Reading a minibinder's interface with a peptidase C39 domain

The starting design is a small helix-and-sheet protein whose first strand is modelled alongside a strand of its target, a peptidase C39 domain-containing protein from Flavobacteriales. Its second helix lies against the target beside that pairing.

Target: MIAQERSMSCVAACVRQYCKDLGISNILSEKKIFEIVGIKNLDEGLDELELLRILEDIFKDKEVIASNYFRNVGANFSEIAKDISKEGSWLASIHPLNGQKHAVIVDKIIENKVYIRDPWPIEGIGKGNGVEAIVNLDDFVYSWVKAGANKYKVK

Starting design: GYIEKVKEIHEYANRFGLNIELNAKYLKSGRYKVVISLDNGDEFIFESVTKSEVKEFLEILRQ

Co-folded model of the target and the binder:
């Protein structure tokens, strides 16, 4: 997993890794990714609509869709996430209970295990790679819904 | 306007216990196409809206 280079660049790192997964050889720098949407303050995060615009710019020959899921009563967001994962890896925003809003790649969900790639480097910004982790489905869904239950897909 | 329509959709979905999905696509004009889908099959299409309007839609639907 490509590590984020800045405290607020998790979205950009996820985009870089997603491009690499799709076989793009010329991976943009984080600075270039922020420049696509005209953002000069690299200490602020990218929002969901900026990510959509970034992906559309990179993948001009493909359809890019941002989805958000909302619930009136009793939604099974676990089943929604599992259905999304059946189509392959996807980008998700999460808001952990004691952490900042963050972006990860979800690779698969098997039973109650969510397999993610996290651009936050264990050794800290500027040191090493991001991580592959397995998180509990209920914990993931809580943080995913708190972040707005969003999905980004390039078709 | 669009904001009032999204509030009506939200109230309708709440009244009938319907799940809501918002799909956004970026347009070359700098605007967005938004489709709000309910799990009863109803779809509401906003062909061209601003970034600010999409953010307002999301805020309304999250209430």
């Amino acid at each position: 997993m490509i590590a984020q280079e800045r405290s607020m660049s998790c979205v950009a790192a996820c985009v870089r890794q997603y491009c690499k997964d799709l076989g793009i050889s010329n991976i943009l720098s984080e600075k270039k990714i922020f420049e696509i949407v005209g953002i000069k303050n690299l200490d602020e995060g990218l929002d969901e609509l900026e990510l959509l615009r970034i992906l559309e710019d990179i993948f001009k020959d493909k359809e890019v869709i941002a989805s958000n899921y909302f619930r009136n009563v009793g939604a099974n967001f676990s089943e929604i996430a599992k259905d999304i994962s059946k189509e392959g890896s996807w980008l998700a925003s999460i808001h952990p209970l004691n952490g900042q809003k963050h972006a990860v790649i979800v690779d698969k969900i098997i039973e109650n295990k969510v397999y993610i790639r996290d651009p936050w480097p264990i050794e800290g910004i500027g040191k090493g790679n991001g991580v592959e982790a397995i998180v509990n489905l209920d914990d993931f869904v809580y943080s995913w819904v708190k972040a707005g239950a969003n999905k980004y897909k390039v078709k | 306007g669009y904001i009032e329509k999204v509030k009506e959709i939200h109230e309708y979905a709440n009244r009938f216990g319907l799940n809501i999905e918002l799909n956004a696509k970026y347009l070359k004009s700098g605007r967005y196409k938004v489709v709000i889908s309910l799990d009863n099959g109803d779809e509401f299409i906003f062909e061209s809206v601003t970034k600010s309007e999409v953010k307002e839609f999301l805020e309304i639907l999250r209430q």

All structures and binding effects here come from prediction, not from laboratory measurement. Each mutant is compared with the parent, the best design so far.

Q: Lys25, on the binder's first strand, only grazes the target's Leu52, Glu63 and Val64. Does glutamate in its place weaken or strengthen the predicted association?

A: It weakens it. Glu25 brushes the target's Leu52 and Glu56, and its negative charge probably sits poorly near Glu56 and Glu63.

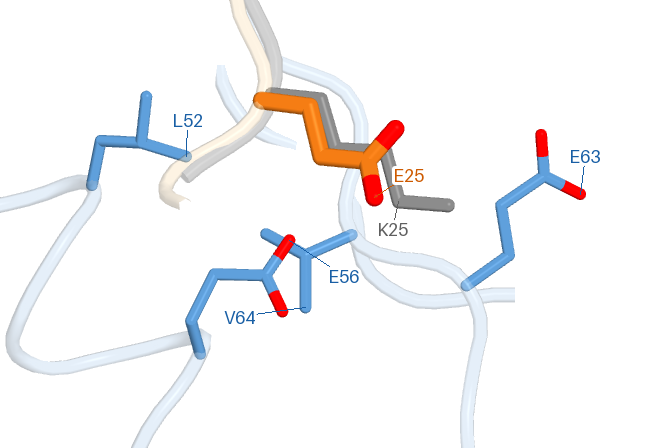
Glutamate (orange) in place of Lys25 (gray), with the target's Leu52, Glu56, Glu63 and Val64 (blue). These views use one predicted model apiece and draw its polar contacts as dashes; the text follows the consensus of the predictions, so the two can differ.

Q: The binder's neighbouring Tyr26 rests against Leu52, Arg53 and Glu56 on a target helix. Does glutamate here weaken predicted binding?

A: Yes, greatly, and no reliable pose emerges. A small charged group presumably cannot replace the ring's broad surface.

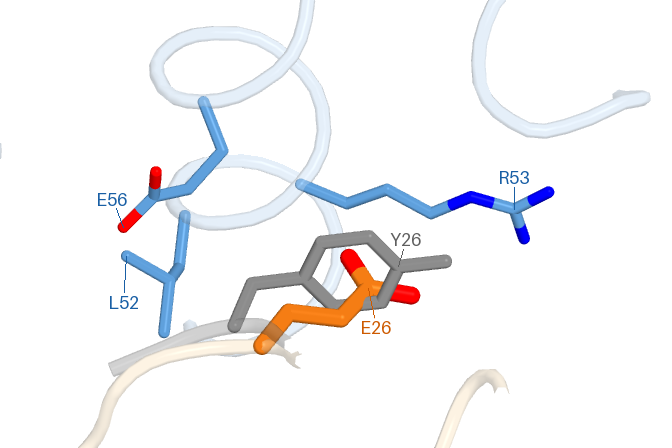
Glutamate in place of Tyr26, with the target's Leu52, Arg53 and Glu56.

Q: Glu21, also on the first strand, lies against the target's Tyr69. Plainly, does tyrosine in place of Glu21 help or harm?

A: It harms predicted binding, and the binder's placement becomes uncertain, leaving no dependable contacts to explain why.

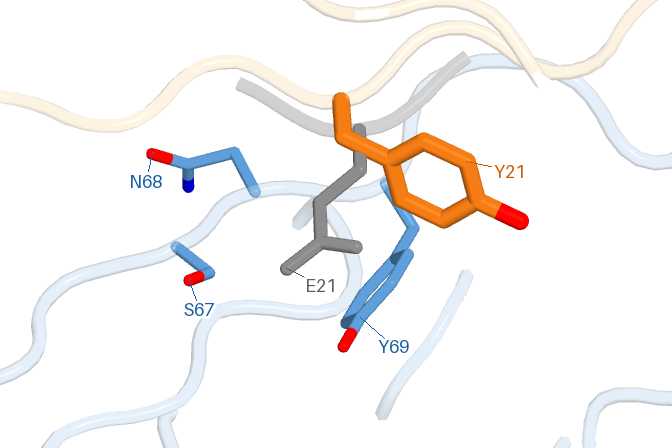
Tyrosine in place of Glu21, with the target's Ser67, Asn68 and Tyr69.

Q: The binder's Leu22 pairs its backbone with the target's Asn68. With methionine in its place, would you expect tighter or looser binding?

A: Tighter, the prediction says, and this mutant becomes the parent. Met22 keeps the pairing and reaches the target's Phe70, so added nonpolar contact may be responsible.

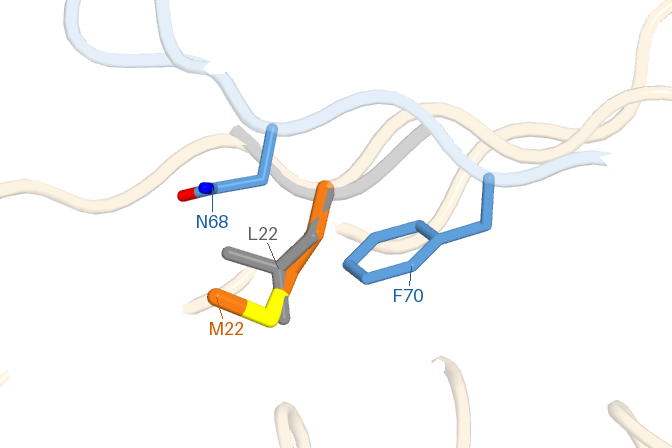
Methionine in place of Leu22, with the target's Asn68 and Phe70.

Q: In this parent, Tyr26 leans on the target's Arg53 and makes a backbone hydrogen bond with Glu56. Does arginine in place of Tyr26 tend to improve or spoil binding?

A: It is predicted to spoil it badly. Arg26 keeps these contacts but brings positive charge close to Arg53, a likely source of repulsion. The binder's Lys51 also loses its salt bridge to the target's Asp47.

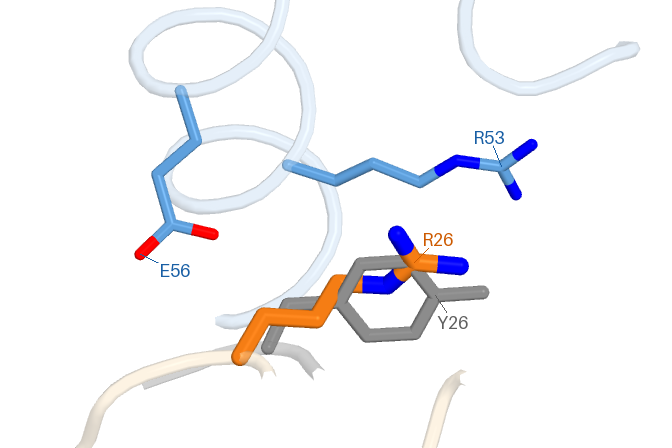
Arginine in place of Tyr26, with the target's Arg53 and Glu56.

Q: Tyr32, on the binder's second strand, covers the target's Leu49 and Leu52. Lys55, on its second helix, touches Leu49 and forms a salt bridge with the target's Asp47. Does aspartate in place of Tyr32, with isoleucine in place of Lys55, weaken or strengthen the association?

A: It weakens the predicted association sharply, leaving no trustworthy pose. Putting charge against leucines and removing a salt bridge could each be costly; the pair cannot tell us which matters more.

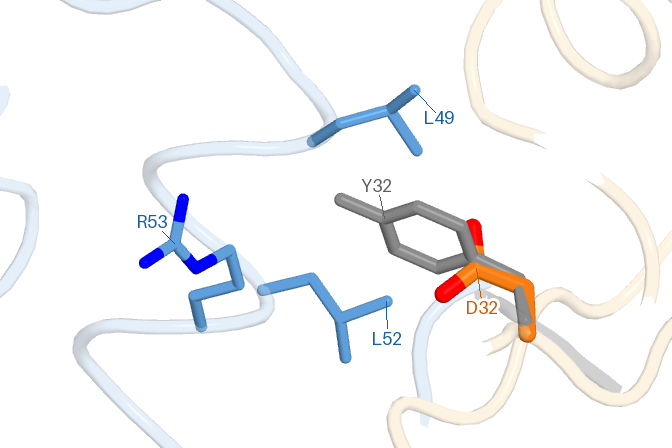
Aspartate in place of Tyr32, laid onto the parent's pose, with the target's Leu49, Leu52 and Arg53.

Q: Ala24, on the first strand, pairs its backbone with the target's Ala66. Does tyrosine in its place weaken binding?

A: Yes, in the prediction. Yet Tyr24 keeps the pairing, touches the target's Leu49, Leu52, Ala66, Ser67 and Asn68, and hydrogen-bonds to Asn68. The binder's Glu21 also gains bonds to the target's Tyr69 and Lys151. These contacts do not explain the loss, though the ring may crowd the interface.

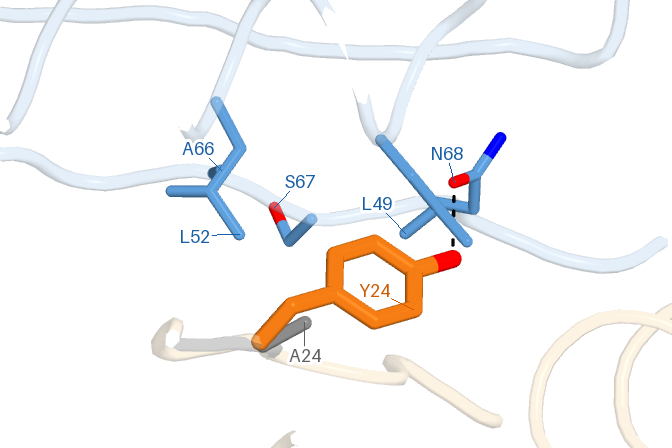
Tyrosine in place of Ala24, with the target's Leu49, Leu52, Ala66, Ser67 and Asn68.

Q: Leu58, on the second helix, sits against the target's Asn68 and Phe70. Does lysine in place of Leu58 help or harm?

A: It helps predicted binding, and the parent now carries Met22 and Lys58. The lysine keeps the packing while adding a hydrogen bond to Asn68 and a salt bridge to the target's Glu48. Its nonpolar stem and charged tip seem to suit this mixed surface, although the binder's Lys51 and Arg62 lose salt bridges to the target's Asp47 and Glu48, respectively.

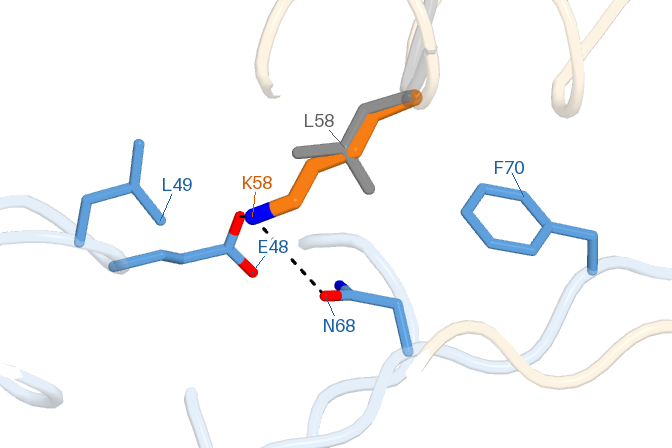
Lysine in place of Leu58, with the target's Glu48, Leu49, Asn68 and Phe70.

Q: Tyr26 still meets the target's Arg53 and Glu56, while the binder's loop residue Asn40 has no lasting target contact. With arginine in place of Tyr26 and aspartate in place of Asn40, is binding tighter or looser?

A: Looser, as modelled. Arg26 forms a salt bridge with Glu56 but remains close to the like-charged Arg53, and Asp40 finds no steady partner. The loss is smaller than with arginine earlier, but the parent differs too, so Asp40 cannot be credited.

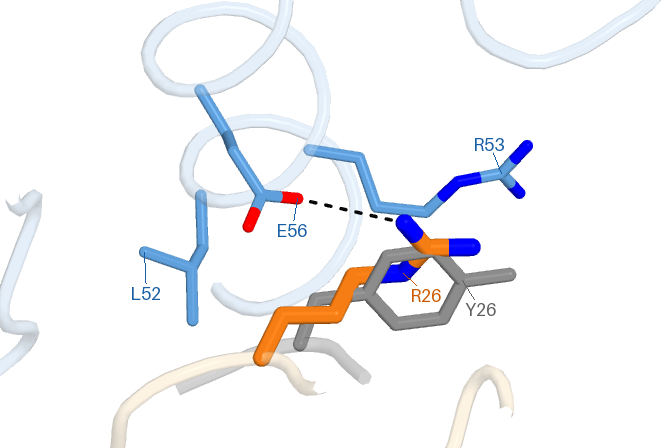
Arginine in place of Tyr26, with the target's Leu52, Arg53 and Glu56.

Q: Ile20, on the first strand, meets the target's Phe70 through both backbone pairing and side-chain packing. Does glutamate in its place improve or spoil binding?

A: It spoils predicted binding severely. The pairing survives but the packing goes, and contacts shift around the binder's Asn23 and Tyr26. The Phe70 ring apparently needs a nonpolar neighbour here.

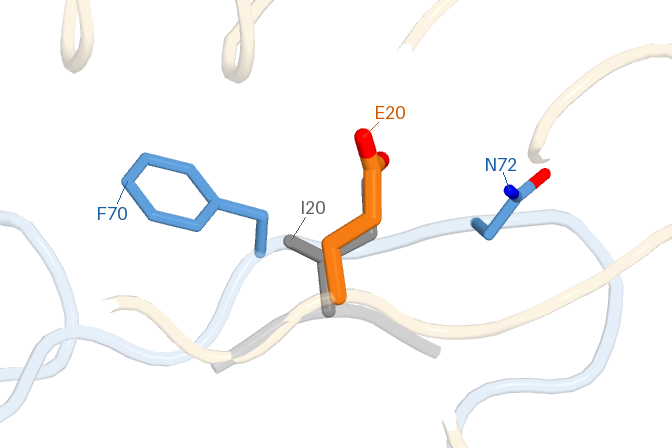
Glutamate in place of Ile20, with the target's Phe70 and Asn72.

Q: The binder's loop residue Leu18 makes a backbone hydrogen bond with the target's Asn72, and Leu61, on the second helix, touches the target's Phe70. Does phenylalanine in place of Leu18, with proline in place of Leu61, weaken or strengthen the association?

A: The computed association is much weaker. Both positions keep their contacts, and the binder's His10 and Met22 gain some, but its Lys58 loses the salt bridge to the target's Glu48 and its packing against Asn68 and Phe70. Proline may distort the helix, though Phe18 could share the blame.

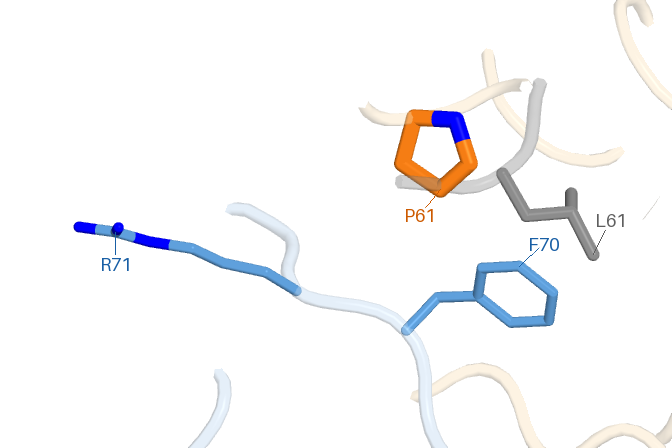
Proline in place of Leu61, with the target's Phe70 and Arg71.

Q: The binder's loop residue Asn19 touches the target's Ala75, and Met22 meets the target's Asn68 and Phe70. Does glutamine in place of Asn19, with leucine back in place of Met22, weaken binding?

A: No, it strengthens predicted binding, giving a parent with Gln19, Leu22 and Lys58. The longer Gln19 reaches the target's Ile80, and Leu22 now touches Phe70 as methionine did. The binder's Asn23 gains a hydrogen bond to the target's Ala66 backbone, and its Lys51 regains the target's Asp47. Neither replacement can claim the gain alone.

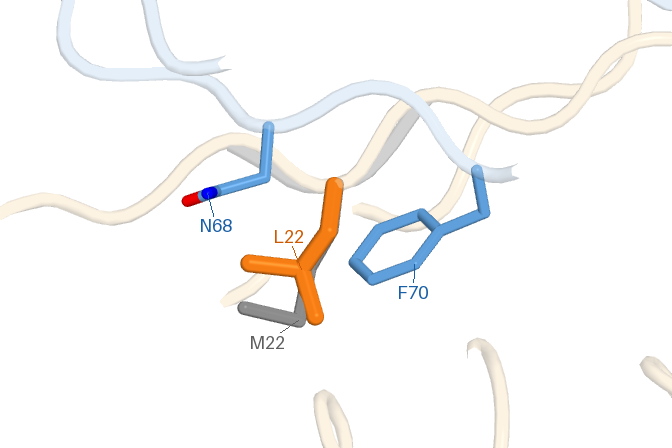
Leucine in place of Met22, with the target's Asn68 and Phe70.

Q: Ile20 lies against the target's Phe70, while Lys51, on the second helix, touches the target's Leu49 and forms a salt bridge with Asp47. Does valine in place of Ile20, with histidine in place of Lys51, help or harm?

A: The pair harms predicted binding. Val20 keeps its contacts, but His51 retains only Leu49. The binder's Glu21 loses the target's Ser67 and Lys151, while its Lys25 gains a salt bridge to the target's Glu63. The lost bonds may matter, but the replacements' effects cannot be separated.

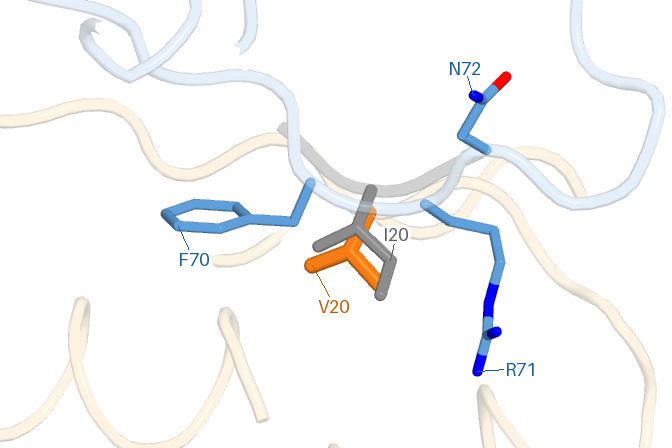
Valine in place of Ile20, with the target's Phe70, Arg71 and Asn72.

Q: Tyr32 covers the target's Leu49 and Leu52. With phenylalanine in its place, is binding tighter or looser?

A: It is predicted to be looser. Phe32 covers the same leucines, although the binder's Asn23 loses its bond to the target's Ala66 backbone. The hydroxyl seems to matter, but the contacts do not show how.

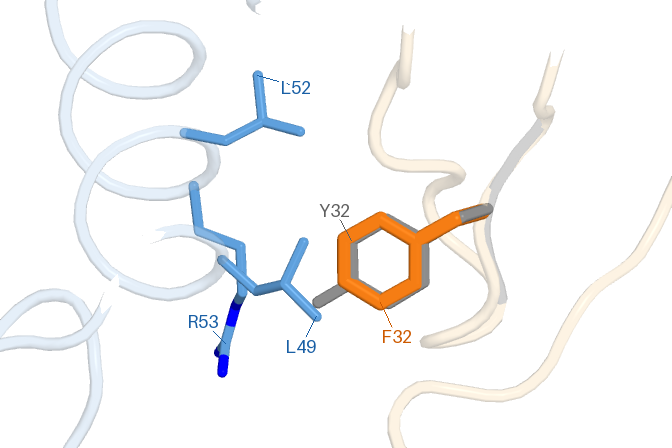
Phenylalanine in place of Tyr32, with the target's Leu49, Leu52 and Arg53.

Q: Glu21 now hydrogen-bonds to the target's Ser67 and Tyr69 and forms a salt bridge with Lys151; the binder's Lys51 does likewise with the target's Asp47. Does aspartate in place of Glu21, with glutamine in place of Lys51, improve or spoil binding?

A: It spoils it considerably, by prediction. Asp21 merely touches Tyr69 and Gln51 only the target's Leu49, though the binder's Gln19 gains a bond to the target's Phe70 backbone. Aspartate is probably too short and glutamine lacks the charge; either could contribute.

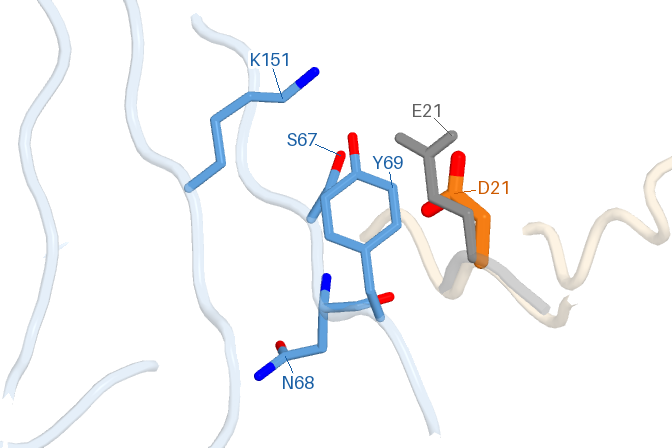
Aspartate in place of Glu21, with the target's Ser67, Asn68, Tyr69 and Lys151.

Q: Tyr26 continues to meet the target's Arg53 and Glu56. Does aspartate in its place weaken or strengthen the association?

A: It greatly weakens the predicted association, and the pose becomes unreliable. Charges of both signs fare poorly here, suggesting that this site prefers a broad, neutral ring.

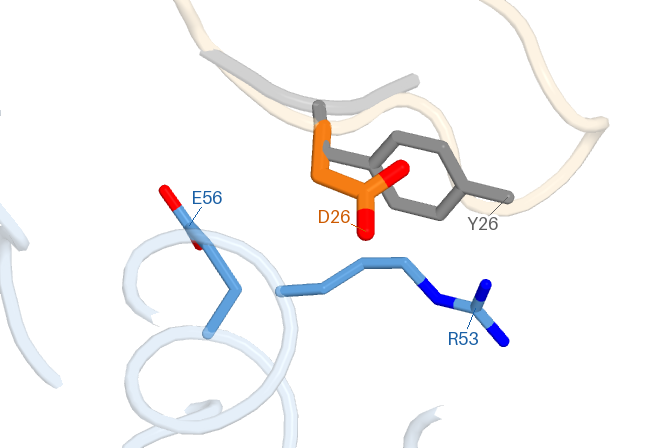
Aspartate in place of Tyr26, with the target's Arg53 and Glu56.

The best design overall carries glutamine in place of Asn19 and lysine in place of Leu58. It is predicted to bind far better than the starting design, with a confidently modelled interface.

Final design: GYIEKVKEIHEYANRFGLQIELNAKYLKSGRYKVVISLDNGDEFIFESVTKSEVKEFKEILRQ

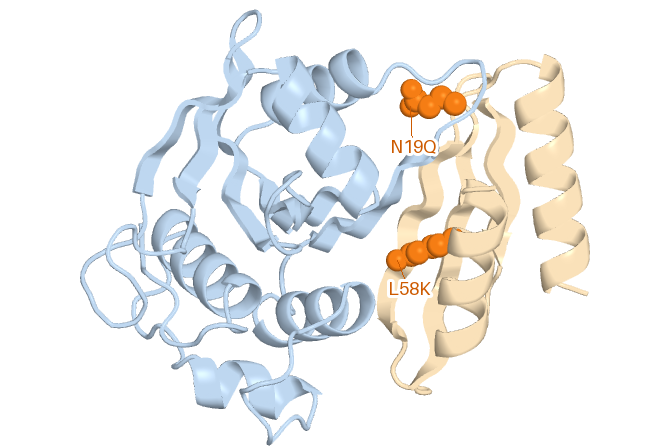
The final complex, with the target pale blue, the binder pale orange and side chains that differ from the start as orange spheres.

What, then, does this target want? The predictions favor a binder strand that pairs through positions 20, 22 and 24 with the target's Phe70, Asn68 and Ala66. They favor nonpolar side chains around Phe70, as binder positions 20, 22 and 61 supply, and tyrosines at 26 and 32 against the target helix bearing Leu49, Leu52 and Arg53. Charge works best where it reaches a partner: the binder's Glu21 to the target's Lys151, and its Lys58 to the target's Glu48. Lysines at 51 and 55 facing the target's Asp47, and glutamine at 19, also belong to the favored design, though none is tested alone.

The predictions argue against charge at binder positions 20 and 26, an acid at 25, tyrosine at 21 or 24, and removing the hydroxyl at 32. On evidence from paired replacements, they also discourage an acid at 32, a shorter acid at 21 and proline in the second helix.